The starting design is a nanobody of 113 residues, aimed at an HTH OST-type domain-containing protein. It has no settled place on that target, since its predicted pose is too uncertain to trust.

Target sequence: MQLSEGTGHSESPESATEYLRSAVEASSDDNGWASLSNVGGLIVKRYPDFDARTYGYAKLSKLIRSLDAFELCSSHTQGKQAVLYVREKKHYD

Starting nanobody: DVQLQASGGGSVQAGGSLRLSCVASQNIDRFLALGWYRQVPGSQRERVALISDFGTKIAGSVEGRFTISRDNAKNSIYLQMNNLKPEDSAVYYCRAADFRSYWGQGTQVTVSS

Predicted structure:
């Protein structure tokens, strides 16, 4: 018997997928790419109780990597941290 | 539960115009994204136009010809389609999204040459 208090998550990852799908669509360019900072900012603005830890992940990027619906890519600019971009996969068949 | 009703499709000759309407059963200000998508048989649904907190976005293939707009008082979004081409023929779907996506039933647009 496992107490939920010790695991740090209480929701299925599938419910996070729908939040993320909507936020990515709202933030994305014509090619479907959205910066992770825009996606995260929009979610916090509209859903202030959202937390990747609810799904068992310390960071939003790790939660997104765990989901098949999305792809991540990064860009590296000299003197800056890599910027993460997320896109919903276009083909689900 | 949110319901979307799309209308305004029809047949038109190339160069013509149509205006699609989509009425939502709830206040459209609540949604993260409002948009129009289209699909031809055998292809995946593609985004045509979007309104979000980041402004409006129009697909490059219809830029300069299509315009998306909203009327909050009527809980409606619109797609104005000008200078229509045969390749614009498709079923057009409206979408409203917050923590879920809601889709209209579709309205057929047919452009003859």
């Amino acid at each position: 018997m496992q107490l939920s208090e010790g695991t740090g998550h209480s929701e299925s990852p599938e419910s996070a997928t729908e939040y993320l799908r909507s936020a990515v669509e709202a933030s994305s360019d014509d090619n479907g790419w959205a910066s992770l900072s825009n996606v995260g900012g929009l979610i916090v603005k509209r859903y202030p109780d959202f937390d990747a830890r609810t799904y068992g992940y310390a960071k939003l990027s790790k939660l997104i990597r765990s989901l098949d619906a999305f792809e991540l890519c990064s860009s590296h600019t000299q003197g800056k941290q890599a910027v993460l971009y997320v896109r919903e996969k276009k083909h689900y068949d | 539960d949110v319901q979307l009703q799309a209308s305004g499709g029809g047949s038109v000759q190339a160069g013509g115009s149509l205006r699609l309407s989509c009425v939502a059963s709830q206040n459209i200000d609540r949604f993260l994204a409002l948009g129009w998508y289209r699909q031809v048989p055998g292809s995946q649904r593609e985004r045509v136009a979007l309104i979000s907190d980041f402004g409006t976005k129009i697909a490059g293939s219809v830029e300069g010809r299509f315009t998306i707009s909203r009327d909050n008082a009527k809980n409606s979004i619109y797609l104005q389609m000008n200078n229509l081409k045969p390749e614009d023929s498709a079923v057009y779907y409206c979408r409203a999204a917050d923590f879920r996506s809601y889709w209209g039933q579709g309205t057929q647009v047919t452009v003859s040459s």

Every structure and every effect on binding here is a computational judgment, and nothing has been measured. Residues are numbered sequentially along each chain, without an antibody numbering scheme. Each mutant is built on the baseline, the best design so far, and compared with it.

## Aspartate at 54

Suppose F54D is introduced into the nanobody's CDR2. What happens to binding? It is predicted to weaken. An aromatic ring gives way to a small, charged side chain, but neither design docks reliably, so no particular contact can be blamed. F54 stays.

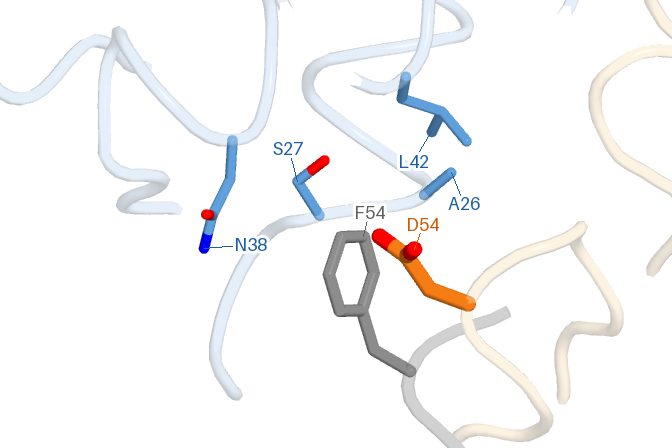
F54D near target A26, S27, N38 and L42, with the old side chain gray, the new one orange and target residues blue. Here and below, any dashes link polar atoms that lie close in one sampled model; the text goes by what most predictions agree on, which may be fewer bonds.

## Threonine at 52, lysine at 95

What does S52T/R95K, in CDR2 and CDR3, do to binding? It impairs predicted binding. Both substitutions are conservative, adding a methyl group and exchanging one positive side chain for another. With no dependable pose before or after, the drop goes unexplained, and neither is kept.

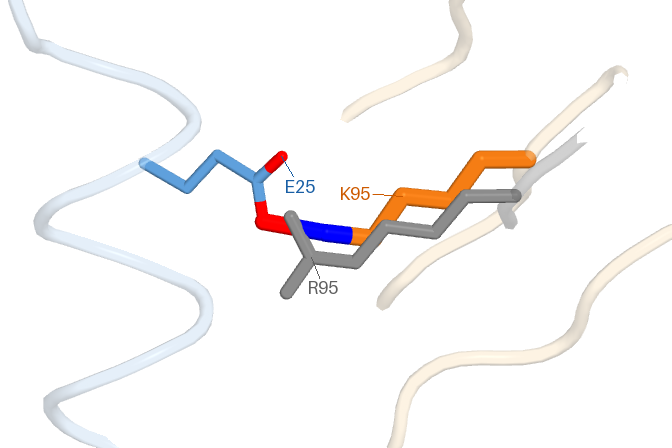
R95K beside target E25.

## Lysine at 53, glycine at 99

Would D53K/F99G lose grip on the target? Yes, its grip is expected to loosen. It reverses a charge in CDR2 and removes a ring from CDR3. The pose remains uncertain and either change could be responsible, so the starting design is still the baseline.

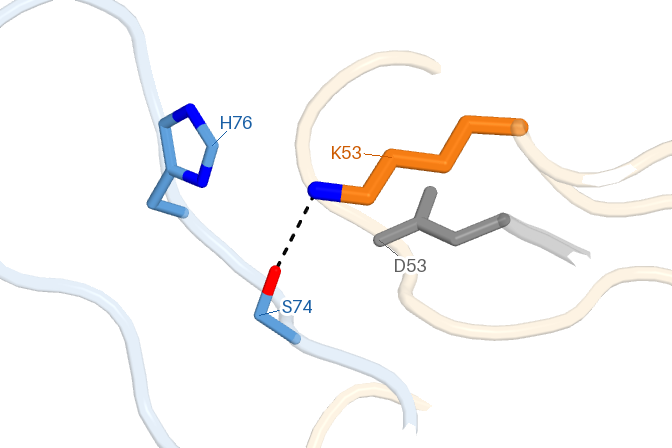
D53K near target S74 and H76, with the old binder laid onto the new pose.

## Asparagine at 52, glutamine at 55

Would S52N/G55Q, both in CDR2, be preferred over the baseline? Yes, it is predicted to bind better, and a credible pose appears, against a largely helical patch of the target.

The nanobody's N52 hydrogen-bonds to the backbone of target A26 and rests against target L42, while its Q55 grazes target N38. Amides can both donate and accept hydrogen bonds, which plausibly suits this mix of backbone and polar side chains. The credit belongs to the pair, which becomes the new baseline.

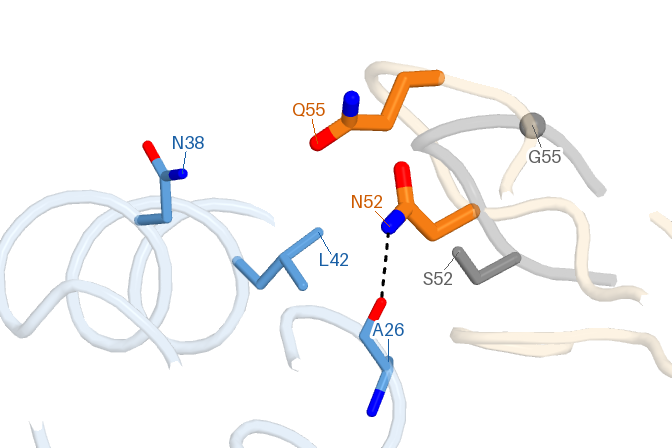
S52N/G55Q with target A26, N38 and L42.

## Serine at 29

How should D29S, in CDR1, rank against the baseline? Below it in predicted binding. The nanobody's D29 makes a backbone hydrogen bond to target R46, and with serine the pose becomes unreliable. Serine has the same backbone, so the aspartate may matter for loop shape or for its negative charge near the arginine. D29 stays.

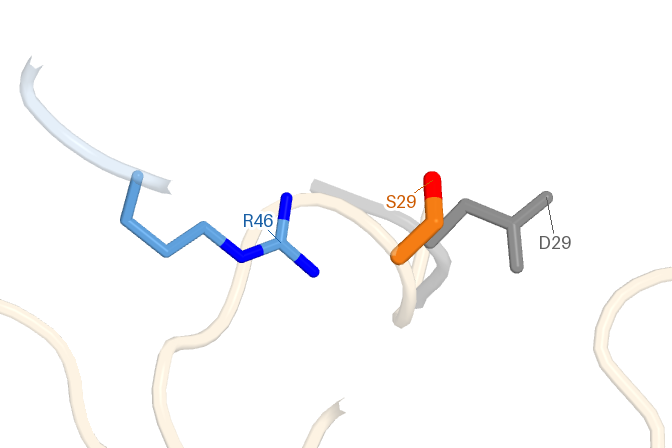
D29S beside target R46.

## Arginine at 57

Is it true that K57R, in CDR2, leaves binding unaffected? Yes, the prediction is essentially unchanged. Lysine lies against target S27 and S28 and hydrogen-bonds to the S27 backbone. Arginine bonds to the backbone of both and shifts its packing to target S28 and D29.

Elsewhere, nanobody L32 and A33 settle against target S22 and A26, and nanobody R95 forms a salt bridge with target E25. The added contacts bring no clear advantage, and the baseline keeps its lysine.

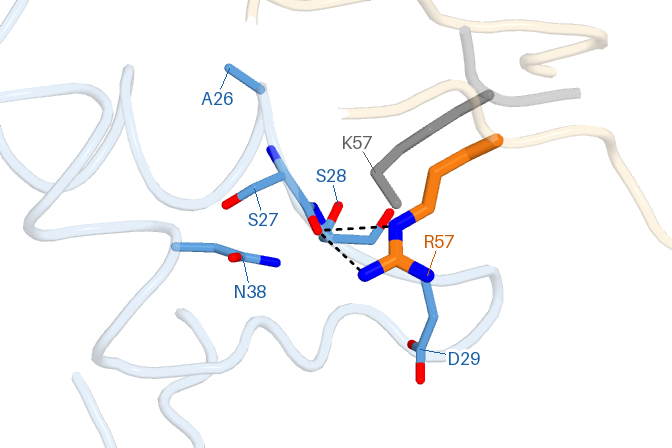
K57R with target A26, S27, S28, D29 and N38.

## Threonines at 52 and 101

Suppose the nanobody receives N52T/S101T. What happens to binding? It is predicted to fall sharply, and the pose is no longer trustworthy. S101, in CDR3, has no stable contact to lose, whereas N52 holds the backbone of target A26 and touches target L42. A shorter, branched threonine may be unable to do the same, though the pair does not isolate that effect. Both are discarded.

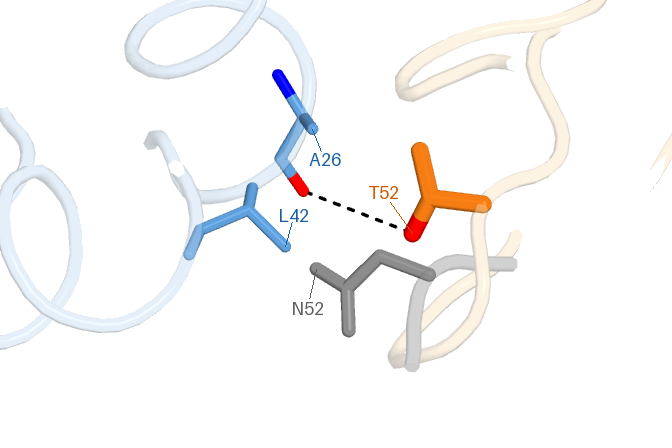
N52T with target A26 and L42.

## Lysine at 55

What does Q55K do to binding? It severely impairs predicted binding. The CDR2 glutamine only brushes target N38, yet lysine here leaves no reliable pose. So light a contact hardly explains the loss, although a positive charge may be unwelcome near a helix carrying the target's K45 and R46. Q55 stays.

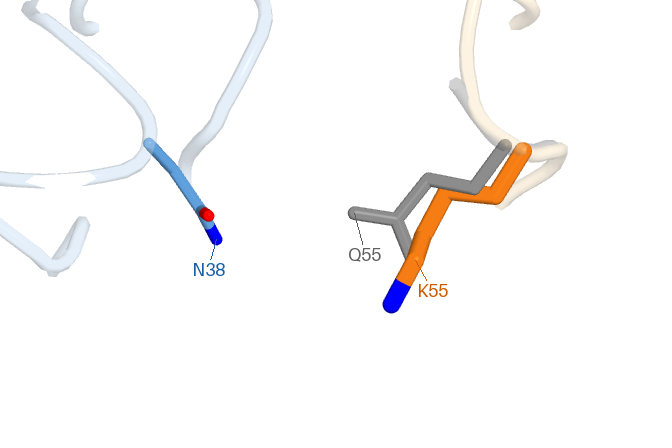
Q55K beside target N38.

## Isoleucine at 50, valine at 99

Would L50I/F99V lose grip on the target? No, its predicted grip stays about the same. In CDR2, isoleucine covers target A26 as leucine does. In CDR3, valine keeps phenylalanine's contact with target Y19 but loses the backbone hydrogen bond to target Y47, while nanobody L32 gains packing against target S22 and L42.

A ring at 99 therefore seems dispensable, at least in this combination. The baseline is unchanged.

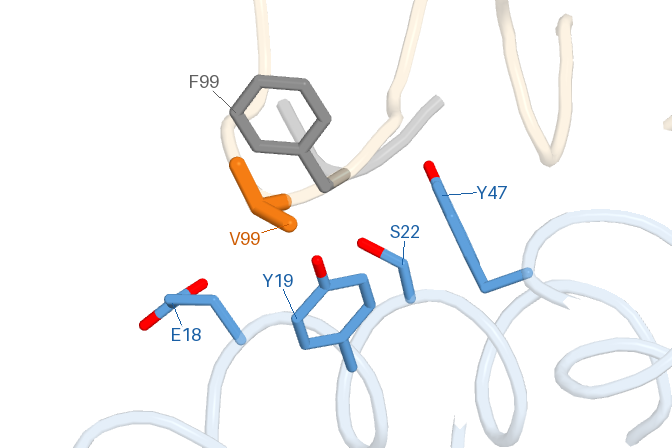
F99V with target E18, Y19, S22 and Y47.

## Glutamines at 33 and 53

Would A33Q/D53Q be preferred over the baseline? No, the baseline is predicted to bind far better, and the mutant has no convincing pose. In CDR1, A33 just reaches target A26. In CDR2, D53 lies against target K45 and forms a salt bridge with target R46. Crowding at 33 and the lost charge at 53 are both plausible causes, and neither substitution is kept.

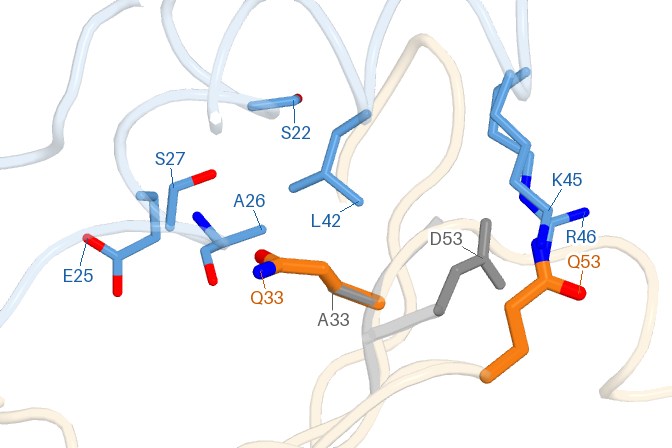
A33Q/D53Q laid onto the earlier design's pose, with target S22, E25, A26, L42, K45 and R46.

## Phenylalanine at 50

How should L50F rank against the baseline? Lower in predicted binding, with an uncertain pose. The nanobody's leucine sits against the small target A26, as isoleucine also can. A rigid ring is probably too bulky for that fit, even though it is hydrophobic too. L50 stays.

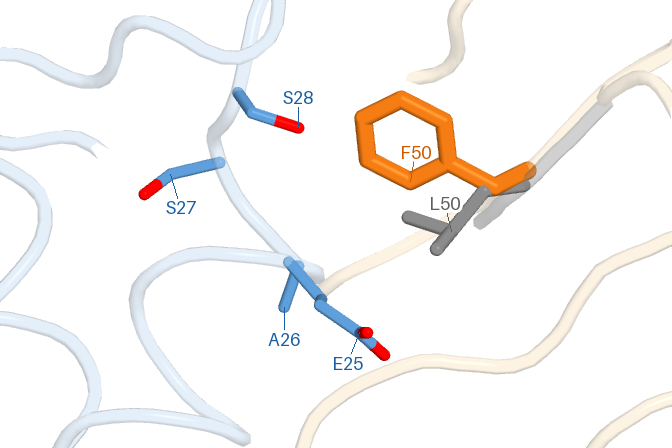
L50F with target E25, A26, S27 and S28.

## Leucine at 54

Is it true that F54L leaves binding unaffected? No, binding is expected to drop, and the pose becomes doubtful. The nanobody's F54 lies across target G41, L42 and K45. Glycine has no side chain, so it leaves a flat spot on the helix that a ring can cover. Leucine, like aspartate earlier, lacks that broad face, which may explain both results. F54 stays.

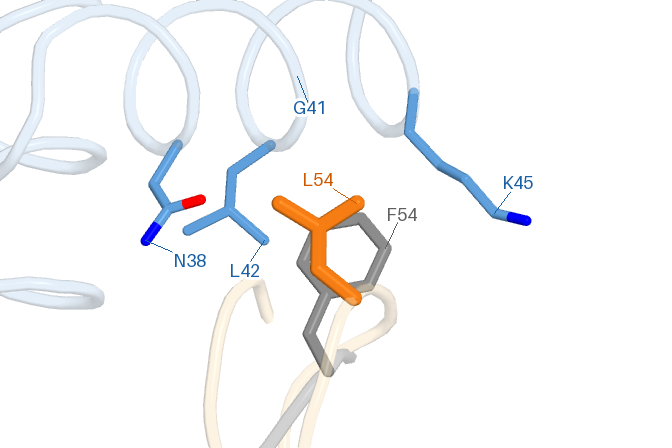
F54L with target N38, G41, L42 and K45.

## Tryptophans at 52 and 99

Suppose N52W/F99W is introduced. What happens to binding? It is predicted to weaken greatly, with no dependable pose left. Tryptophan replaces both the amide that bonds to the backbone of target A26 and the ring that rests on target Y19. Overcrowding is a reasonable guess, but it cannot be pinned on either site. Both are dropped.

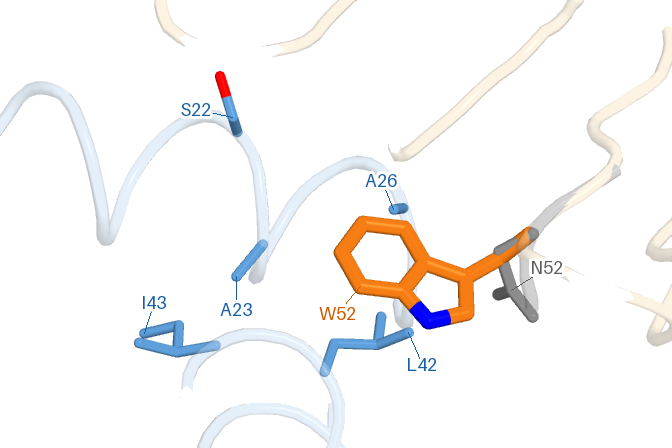
N52W laid onto the earlier design's pose, with target S22, A23, A26, L42 and I43.

## Lysine at 33

What does A33K do to binding? It badly impairs predicted binding and unsettles the pose. Alanine's methyl group only skims target A26, but a light contact need not mean spare room. This lone substitution suggests the space cannot take a long, charged side chain, even with target E25 nearby. A33 stays.

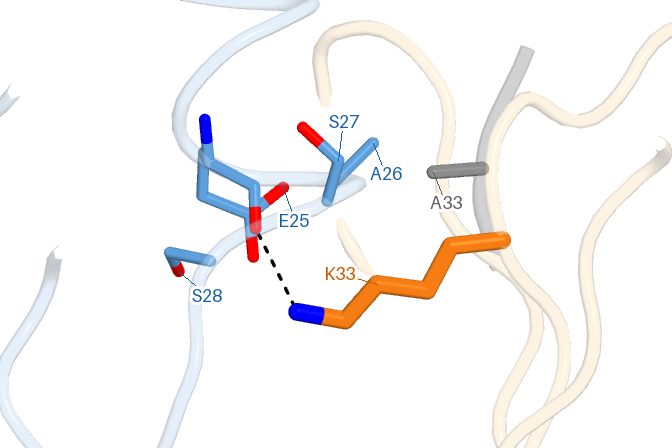
A33K with target E25, A26, S27 and S28.

## Proline at 33, phenylalanine at 100

Would A33P/R100F lose grip on the target? Yes, its modelled grip loosens and the pose becomes unclear. Nanobody A33 and, in CDR3, R100 make only glancing contact with target A26 and S22, respectively. Proline may distort CDR1, or losing arginine's charge may matter, but the contacts do not settle it. Neither is carried forward.

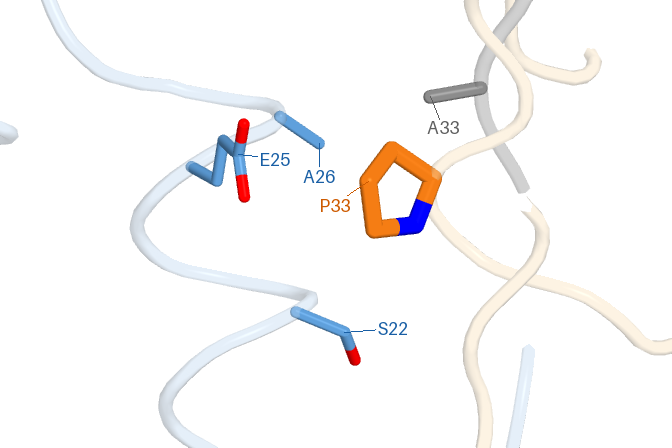
A33P with target S22, E25 and A26.

## Leucine at 99

Would F99L be preferred over the baseline? Yes, it is predicted to bind better. Phenylalanine rests on target Y19 and makes a backbone hydrogen bond to target Y47. Leucine does not show that bond in this model, but nestles against target E18, Y19 and Y47 together.

Its flexible, branched shape may fit between the tyrosines better than a ring, while reaching farther than valine. Nanobody A33 also closes onto target A26, and nanobody R95 gains a salt bridge with target E25. F99L joins the baseline.

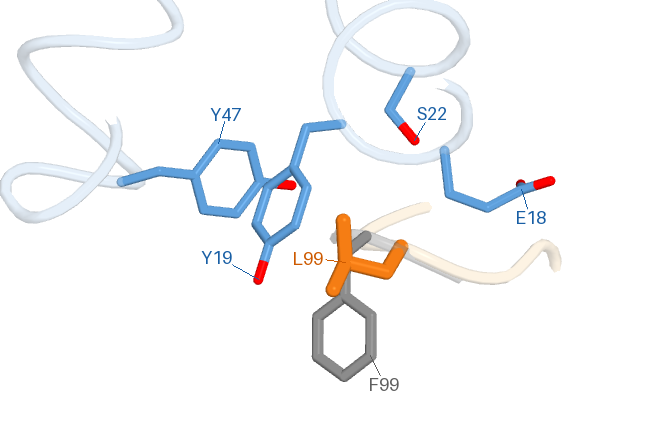
F99L with target E18, Y19, S22 and Y47.

## Valine at 97

How should A97V, in CDR3, rank against the baseline? Above it in predicted binding. Alanine has no consistent target contact, while valine lightly touches target S22 and A26, perhaps filling a small gap.

The surrounding interface shifts too. Nanobody R30 gains a backbone hydrogen bond to target R46, D53 a salt bridge with target K45, and Q55 a hydrogen bond to target N38. In exchange, nanobody Y37 loses its hydrogen bond to target E25, F54 its packing with target K45, and K57 its packing with target S27. The benefit may owe as much to this resettling as to valine's own contacts. A97V is kept.

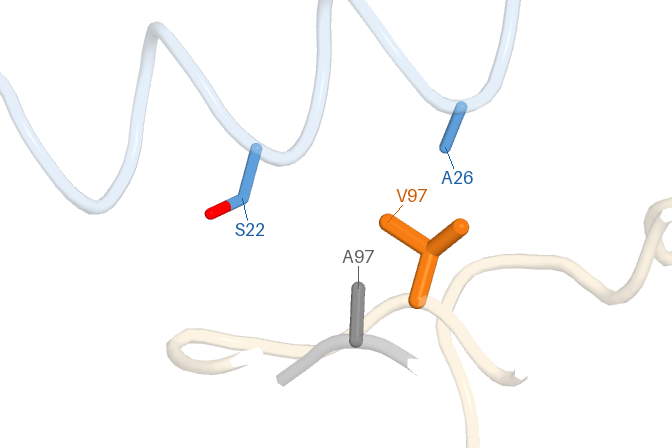
A97V with target S22 and A26.

## What this target wants

The best design overall carries S52N/G55Q/A97V/F99L. It is predicted to bind far better than the start, with moderate confidence in the interface.

Final nanobody: DVQLQASGGGSVQAGGSLRLSCVASQNIDRFLALGWYRQVPGSQRERVALINDFQTKIAGSVEGRFTISRDNAKNSIYLQMNNLKPEDSAVYYCRAVDLRSYWGQGTQVTVSS

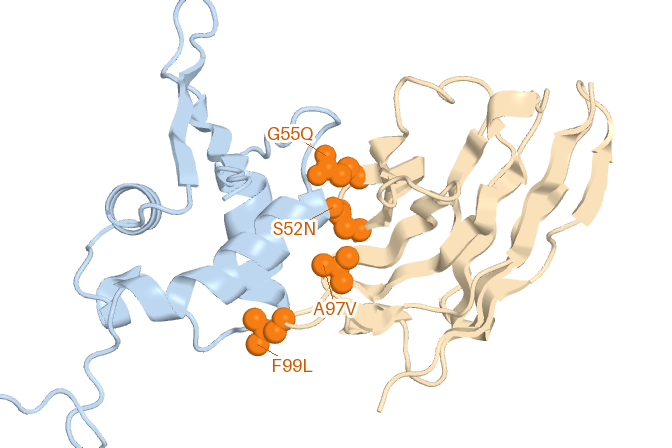
The final complex, target pale blue and binder pale orange, with side chains that differ from the start as orange spheres.

The predictions favor closely fitted hydrophobic side chains over the target's helices. On the nanobody, that means L32 against target S22, L42, R46 and Y47, with a small A33 and a medium-sized L50 over target A26. It also means a ring at 54 over target G41 and L42, valine at 97, and leucine at 99 among target E18, Y19 and Y47.

Polar contacts complete the modelled interface. Nanobody amides at 52 and 55 bond to the target's A26 backbone and N38, while an acid at 53 meets target K45 and an arginine at 95 meets target E25. The backbone of nanobody residues 29 to 31 holds target R46, and nanobody D98 bonds to target S22 and Y47. The framework helps as well, with R47 reaching target E25 and S28, and G60 reaching target D30.

The predictions argue against lysine at nanobody positions 33 and 55, phenylalanine at 50, serine at 29, and trading the ring at 54 for leucine or aspartate. Replacing N52 or D53 also looks unfavorable, though that evidence comes only from paired substitutions.